Side-chain swaps in a minibinder against an alphaproteobacterial N-acetyltransferase domain

The target is an N-acetyltransferase domain-containing protein from Alphaproteobacteria, and the sequence used may cover only one domain. The site consists of the exposed face of a helix and the surrounding loops, which offer prolines and charged side chains. The binder has 87 residues and presents a four-stranded sheet to this surface. All structures and binding outcomes described here are computer predictions, not measurements.

Target sequence: MQVRTAETGDAEAMSRILKAITAATGRERPSDVAFVLSTYVRHPAGILCSVAVSELNEVVGFQSLIRAVPGNPYDVEAGGGIIGTHIDPLAHRAGIGKALFAISRAAAASAGFERIDAKIGRGNHAALRYYEALSFRTYREEADAIHKVFEVTTEAS

Starting binder: DEEFKRFKEALEKLKEENTDKVEKVEGFPREYKYEFYVYLKNGVIIQVTLSKELKLKLFAGATEEQLKNAEEIMKLIKEEFEKFKKQ

The two are predicted to dock like this:
């Protein structure tokens, strides 16, 4: 398995992953190619969007790291990173999300971020466990979401 | 549910009146709010969150021209919300 920067040609596969997640969870969300291109591949505040590619050359997950600008839709303090993680629920390979985060964490450090924020739906227990396993900690709770943060500068290089 | 349908219809009408700038509207009812996504033809996506108040966020888009077009459409959405509130 390899992790690489997402390209416009990956947008169809990324869209398929979002739709597969909706099919597995029942939670509808924007998922077409136009949404993927605008939000992940070509996000104007994007630092890095990465895809995980299987040995069969299939995209099996992606992770987006963007800069938190004033007025962002996640209500995150400006200046740090915002991360989103999407893994094909039918992929049976361990470590996809860990491999993605290793690259996103390096990109956050290179961008000079001191923190990376994740906004997680309250019922998304798998995502909550994922970010907790990566040492994200909860710092804010809302009716429908939990906010977790990773401290980029808290670990020795 | 009835509020979701009413506001979605208002946004669809806004799209029909602004076809030179607005490509489509999607709506997703949630447990405590309604989320809408207004797609502009220039690649901007406006997230519209409706609860007790209206929240508008630029979900994607950053060029000066994109921001200018987004501000125009956001103003129209705010006007629709003011009408919606009076009903």
């Amino acid at each position: 398995m390899q992790v690489r920067t997402a390209e416009t040609g990956d947008a169809e596969a990324m869209s398929r992953i979002l739709k597969a997640i909706t099919a597995a969870t029942g939670r509808e969300r924007p998922s077409d190619v136009a949404f993927v291109l605008s939000t992940y591949v070509r996000h104007p505040a994007g630092i890095l969007c990465s895809v995980a590619v299987s040995e069969l050359n299939e995209v099996v997950g992606f992770q987006s790291l963007i800069r938190a600008v004033p007025g962002n839709p996640y209500d995150v303090e400006a200046g740090g990173g915002i991360i989103g993680t999407h893994i094909d629920p039918l992929a049976h390979r361990a470590g996809i999300g860990k491999a993605l985060f290793a690259i996103s964490r390096a990109a956050a450090a290179s961008a000079g971020f001191e923190r990376i924020d994740a906004k997680i739906g309250r019922g998304n227990h798998a995502a909550l466990r994922y970010y907790e396993a990566l040492s994200f900690r909860t710092y804010r709770e809302e009716a429908d979401a939990i906010h977790k943060v990773f401290e980029v500068t808290t670990e020795a290089s | 549910d009835e509020e979701f349908k009413r506001f979605k219809e208002a946004l669809e009408k806004l799209k029909e009146e602004n076809t030179d700038k607005v490509e489509k509207v999607e709506g997703f009812p949630r447990e405590y709010k309604y989320e809408f996504y207004v797609y502009l033809k220039n690649g901007v996506i406006i997230q519209v969150t409706l609860s007790k108040e209206l929240k508008l966020k630029l979900f994607a888009g950053a060029t000066e021209e994109q921001l200018k077009n987004a501000e125009e459409i956001m103003k129209l959405i705010k006007e629709e919300f003011e009408k919606f509130k009076k009903q």

In the starting model, binder Tyr37, Tyr39, Ile45 and Phe59 gather around target Phe35 on the helix, while binder Phe28 covers the target loop from Glu28 to Pro30. Binder Lys24, Lys33 and Lys57 form salt bridges with target Asp32, Asp144 and Asp75, respectively. Each mutant is built on, and compared with, the best design so far, initially this one. Swaps always refer to binder residues.

Mutant 1 swaps Lys33 to Glu and Ala60 to Leu, and the modelled interaction gets weaker. On the second strand, Glu33 replaces the salt bridge to target Asp144 with neighbouring negative charges. In a loop, Leu60 gives up the contact alanine made with target Ser38. The binder also shifts, separating its Lys57 from target Asp75 and its Phe59 from target Phe35. Either swap could be responsible.

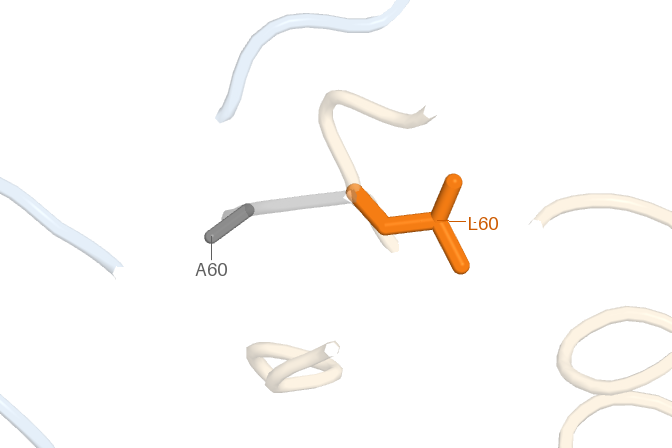
Ala60 to Leu, with the old binder overlaid on the new pose and no target residue near enough to draw; close-ups show old side chains in gray, new ones in orange and target residues in blue. Throughout, dashed lines are the polar contacts of just the one model drawn; only those that persist from model to model count as bonds in the text.

Mutant 2, Tyr39 to Trp with Ala62 to Val, is predicted to diminish binding sharply. Tyr39, on the second strand, lay against target Phe35, and loop residue Ala62 against target Pro44. Both replacements are bulkier and may crowd these contacts, but the complex is too uncertain to show this.

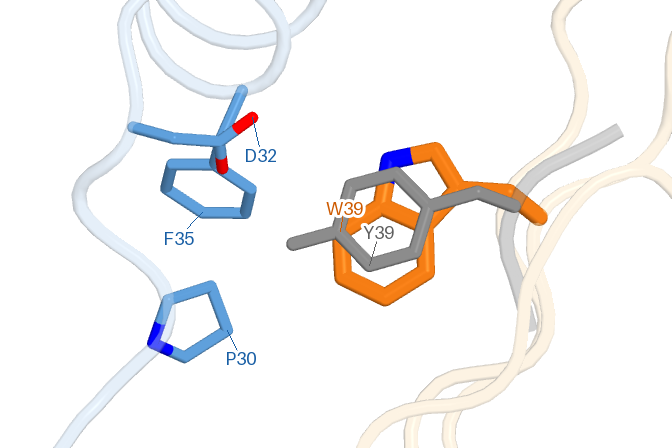
Tyr39 to Trp, with target Pro30, Asp32 and Phe35.

Mutant 3 combines Ala10 to Glu with Phe28 to Tyr, leaving predicted affinity essentially unchanged. Position 10 is on the first helix, off the interface. Tyr28, on the first strand, still covers target Glu28, Arg29 and Pro30 and adds a hydrogen bond to the Arg29 backbone. Either ring seems to serve here, and the swaps are not kept.

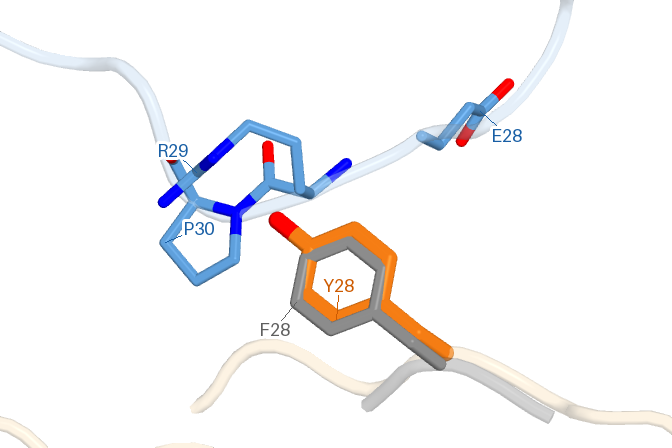
Phe28 to Tyr, with target Glu28, Arg29 and Pro30.

With Phe28 to Lys and Ala60 to Thr in mutant 4, predicted affinity decreases greatly. No reliable arrangement of the complex emerges. Lysine removes the flat ring that covered the target loop around Pro30, and threonine puts a branched side chain where alanine met target Ser38; both are plausible causes.

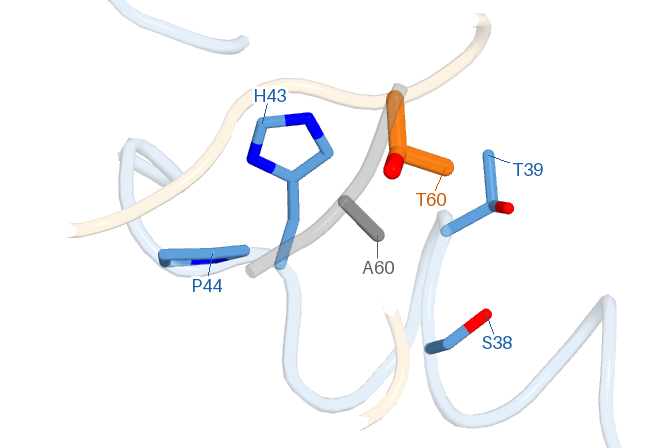
Ala60 to Thr, with target Ser38, Thr39, His43 and Pro44.

Mutant 5 carries Glu12 to Lys, Phe28 to Tyr, Arg30 to Ser and Glu35 to Gln, and the modelled interaction becomes much weaker. The binder's placement is again uncertain. Tyr28 was tolerated in mutant 3, so suspicion falls on the others. Loop residue Arg30 had hydrogen-bonded to the backbone of target Glu28, whereas Glu35 only grazed target Arg27 and Glu12 lay outside the interface.

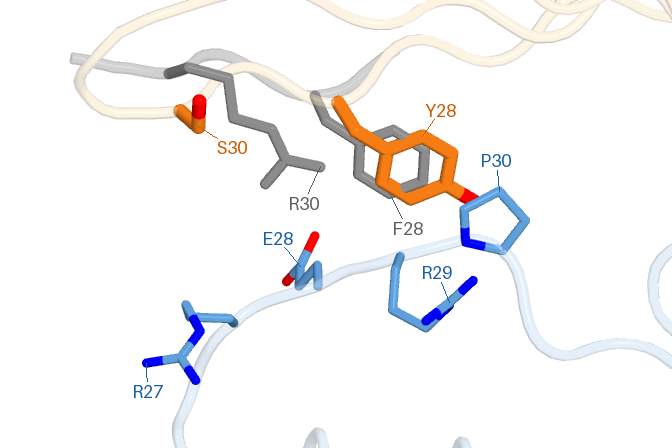
Phe28 to Tyr and Arg30 to Ser, with the target loop from Arg27 to Pro30.

In mutant 6, Lys33 to Glu and Tyr39 to Gln make little difference to predicted binding. Glu33 loses the salt bridge to target Asp144, and Gln39 only brushes target Asp32, Ala34 and Phe35. Neither original side chain appears essential in this design, which hints that Leu60 mattered in mutant 1. These swaps are set aside.

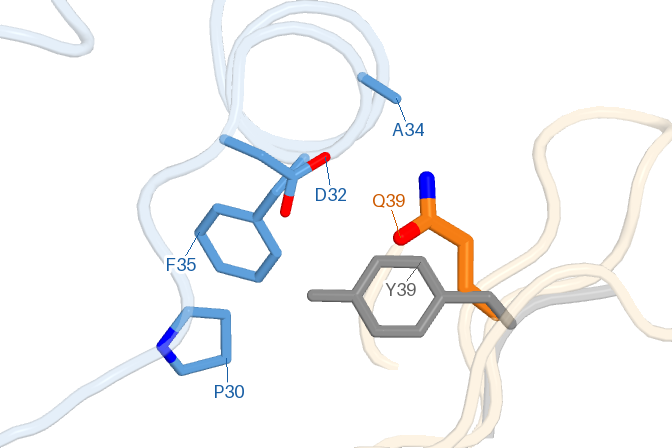
Tyr39 to Gln, with target Pro30, Asp32, Ala34 and Phe35.

Mutant 7 swaps Glu2 to Ile and Phe59 to Met, and predicted affinity increases. Position 2, on the first helix, makes no lasting contact in either form. On the fourth strand, Met59 stays against target Phe35 and Pro73 and keeps the backbone hydrogen bond to target His43, but leaves target Thr39 and Tyr74. A flexible nonpolar chain may settle more easily here, although the contacts do not explain the gain and neither swap is tested alone. This becomes the best design so far.

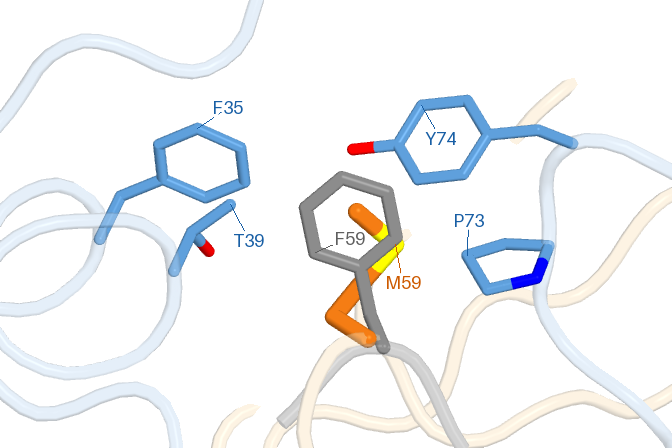
Phe59 to Met, with target Phe35, Thr39, Pro73 and Tyr74.

Mutant 8 has only Lys24 to Asn, which is predicted to diminish binding. The shorter, neutral side chain on the first strand loses the salt bridge to target Asp32, suggesting that this charge pair is useful. Binder Ala60 also loses a contact it had acquired with target His43.

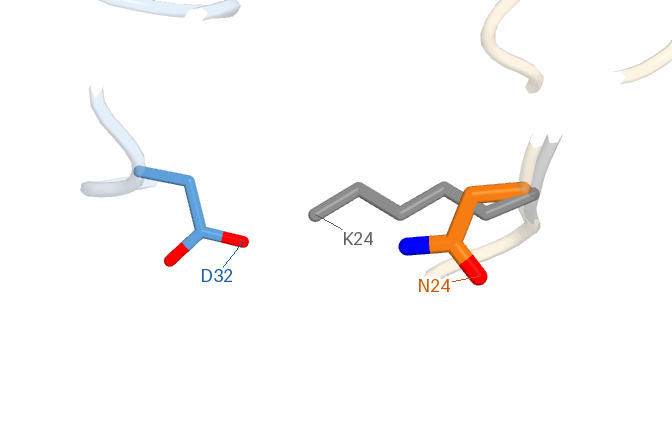
Lys24 to Asn, with target Asp32.

Mutant 9 has only Glu26 to Leu, which is predicted to boost binding. Glu26, on the first strand, held a negative charge close to target Asp32. Leucine removes that likely repulsion and rests on the nonpolar ring of target Pro30, while binder Tyr39 gains packing and a hydrogen bond with target Asp32. Leu26 joins Ile2 and Met59 in the best design so far.

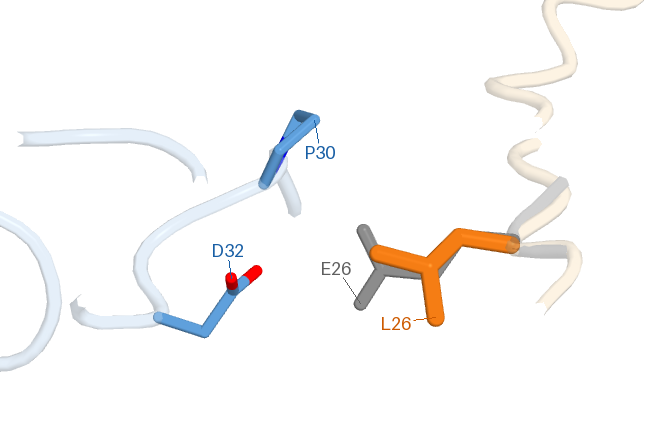
Glu26 to Leu, with target Pro30 and Asp32.

Mutant 10 makes the swaps Lys33 to Thr, Tyr37 to Leu, Ile45 to Tyr and Thr63 to Arg, and predicted affinity falls steeply. No dependable pose results. Tyr37, on the second strand, had spanned target Pro30 and Phe35, and Ile45, on the third, had met target Phe35 and Ser38. Shrinking one and enlarging the other may spoil the fit to the helix. The salt bridge partner for target Asp144 is also removed, while Thr63 had no regular contact to lose.

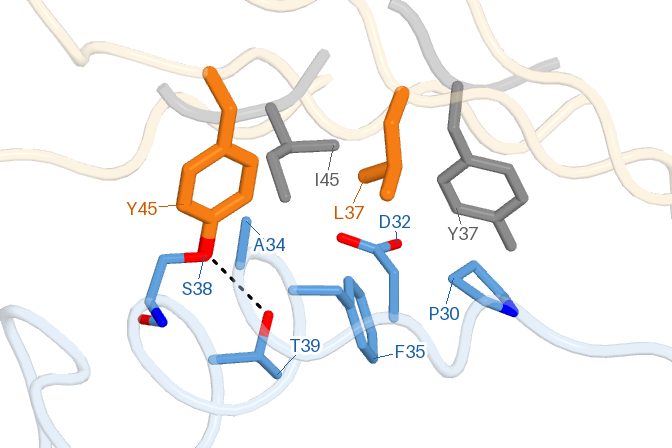
Ile45 to Tyr and Tyr37 to Leu, with target residues including Pro30, Phe35 and Ser38.

In mutant 11, Phe28 to Met, Tyr32 to Phe, Leu58 to Phe and Ala60 to Lys greatly weaken the modelled interaction. Met28 no longer reaches target Glu28, Phe32 keeps target Ala143 but loses Asp144, and Phe58 loses a faint contact with target Pro73. Lys60 meets target Gly71 instead of His43. The backbone hydrogen bond from binder Gly43 to target Ser38 disappears, as does the contact of binder Met59 with target Phe35. The losses are too widespread to assign to one swap.

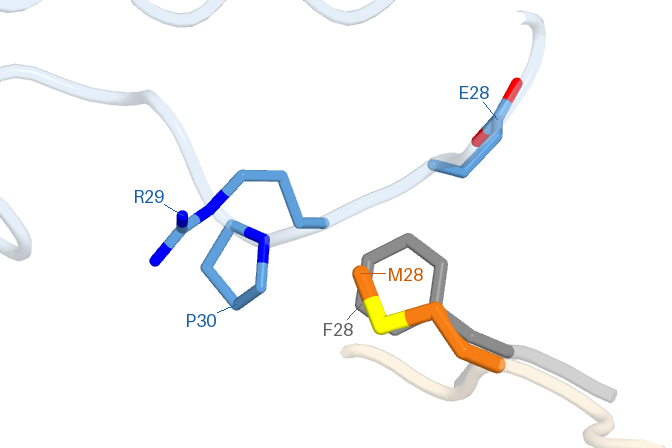
Phe28 to Met, with target Glu28, Arg29 and Pro30.

Mutant 12 pairs Met59 to Phe with Thr63 to Tyr, and predicted affinity decreases markedly. Phe59 retains target Pro73 but loses Phe35, and binder Ala60 leaves target His43. Tyr63, in the loop after the fourth strand, finds no stable partner, so the added bulk seems to bring nothing in return.

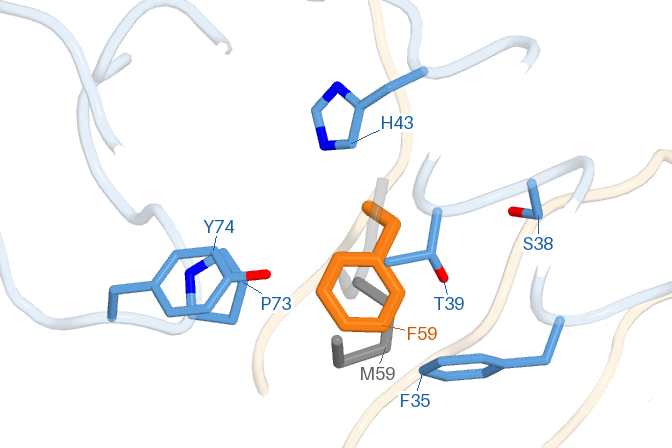
Met59 to Phe, with target residues including Phe35, His43 and Pro73.

For mutant 13, Ile46 to Val and Thr63 to Tyr, the modelled interaction gets weaker. Tyr63 now reaches target Pro44, but binder Ala60 again loses target His43. Position 46, on the third strand, does not engage the target, so any effect of valine is probably indirect.

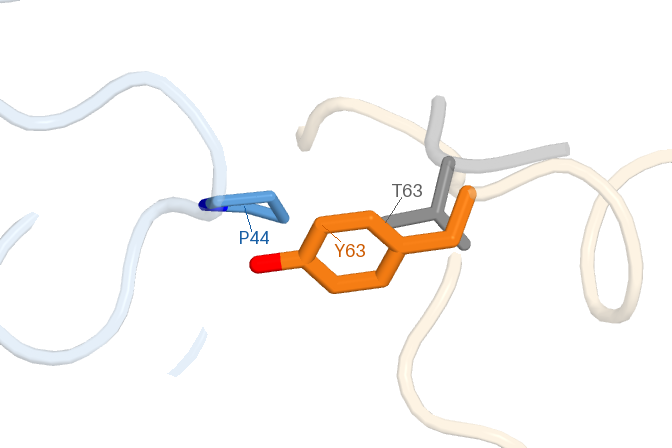
Thr63 to Tyr, with target Pro44.

Mutant 14 brings together Arg30 to Gln, Met59 to Phe, Gly61 to Ala and Glu72 to Lys, and predicted affinity holds roughly steady. Gln30 loses the hydrogen bond to target Glu28 but also removes a positive charge near target Arg27. Phe59 contacts target Phe35, Thr39 and Pro73, loop residue Ala61 skims target Pro44 and Val69, and helical Lys72 is off the interface. Binder Leu26 loses target Pro30. Gains and losses may cancel, and the mutant is not retained.

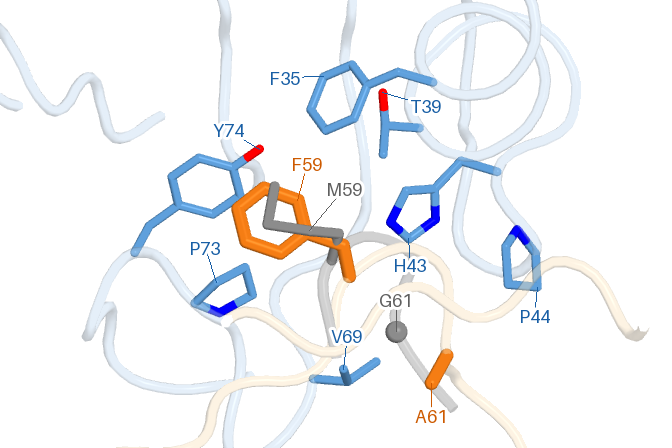
Met59 to Phe and Gly61 to Ala, with target residues including Phe35, Thr39, Pro44, Val69 and Pro73.

Mutant 15, with Glu3 to Asn, Arg6 to Lys, Arg30 to Asn and Lys33 to Gly, is predicted to diminish binding severely. Positions 3 and 6 are helical and make no target contacts. Asn30 and Gly33 abandon the links to target Glu28 and Asp144, and binder Leu26 leaves target Pro30. Each link was lost earlier without net cost, so their joint loss, or a strand loosened by glycine, may be the cause.

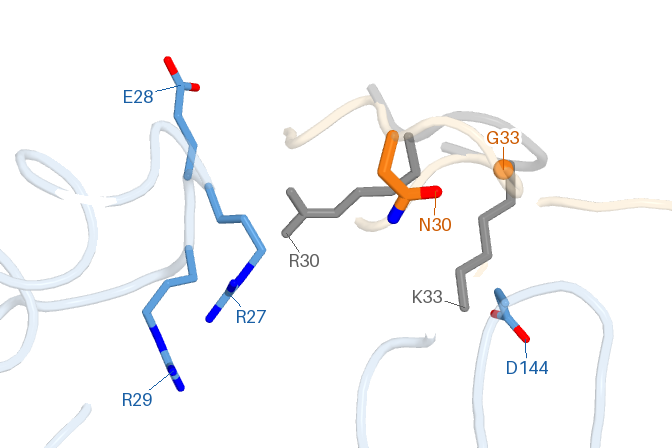
Arg30 to Asn and Lys33 to Gly, with target Arg27, Glu28, Arg29 and Asp144.

Mutant 16 swaps Leu26 to Trp and Met59 to Asn, and the modelled interaction is far weaker. Trp26 keeps target Pro30 and extends to Asp32. Asn59 trades nonpolar contact with target Phe35 and Pro73 for a hydrogen bond to target Thr39. That is probably a poor exchange, although the bulky tryptophan may contribute.

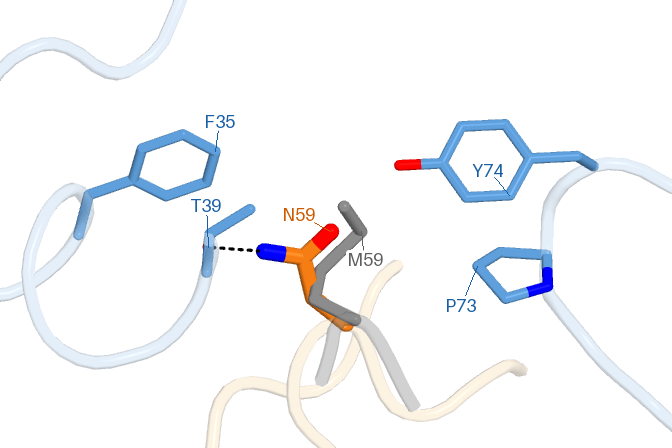
Met59 to Asn, with target Phe35, Thr39, Pro73 and Tyr74.

Mutant 17 combines Leu58 to Val, Met59 to Phe, Gly61 to Ala and Thr63 to Tyr, and predicted affinity increases substantially. Val58 makes no lasting target contact, but Phe59 moves off target Phe35 to lie along Val69, Gly71, Asn72 and Pro73. Ala61 rests on target Pro44, and Tyr63 lies against target Arg42 and Pro44, hydrogen-bonding to the Arg42 backbone. Binder Gln47 replaces Lys57 against target Pro73. This mutant differs from mutant 12 only by Val58 and Ala61, so one or both apparently let the two rings find productive positions. All four swaps are kept.

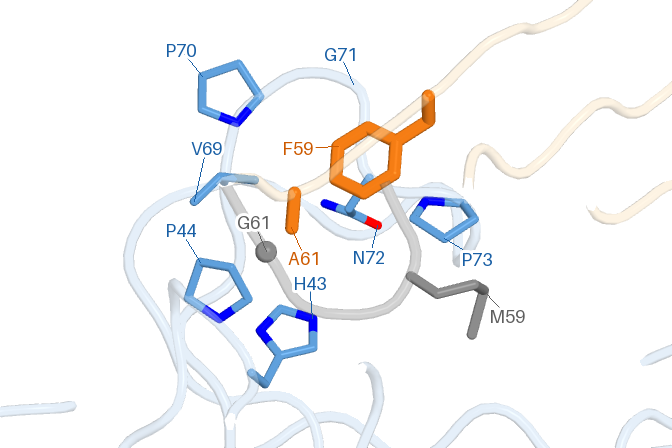
Met59 to Phe and Gly61 to Ala, with the old binder overlaid on the new pose, beside target His43, Pro44 and Val69 to Pro73.

Mutant 17 is the best design overall, with a confidently modelled interface and much stronger predicted binding than the start. It carries Ile2, Leu26, Val58, Ala61 and Tyr63, with position 59 returned to phenylalanine.

Final binder: DIEFKRFKEALEKLKEENTDKVEKVLGFPREYKYEFYVYLKNGVIIQVTLSKELKLKVFAAAYEEQLKNAEEIMKLIKEEFEKFKKQ

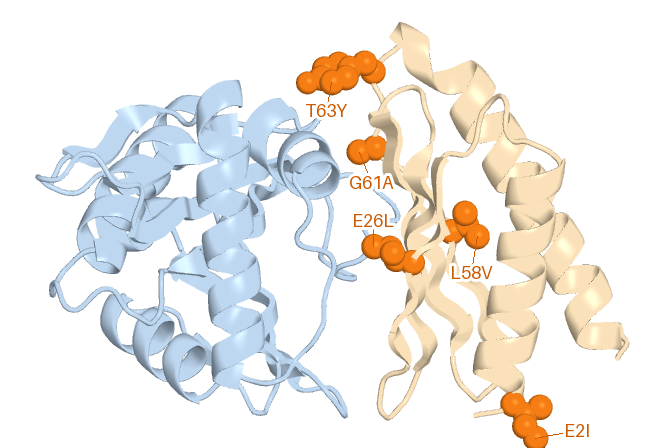
The final complex, with the target in pale blue, the binder in pale orange and side chains that differ from the start as orange spheres.

For this target, the predictions favor a nonpolar centre, with binder Tyr37 and Ile45 on target Phe35 and the backbone of binder Gly43 bonded to target Ser38. The target loop around Pro30 suits an aromatic ring at binder position 28 and leucine at 26. Binder position 59 calls for a sizeable nonpolar side chain near target Pro73. Phenylalanine there does best together with Val58, Ala61 and Tyr63, the latter two covering target Pro44. At the rim, lysine at binder position 24 is favored for target Asp32, although its salt bridge is absent from the final model. Binder Lys33 and Lys57 still pair with target Asp144 and Asp75.

The clearest thing to avoid is an acidic side chain at binder position 26, beside target Asp32. With less certainty, because they come with other swaps, the predictions also disfavor enlarging Ala60, removing the ring at 28, making 59 polar, reshaping 37 and 45 together, and adding Tyr63 without the accompanying changes nearby.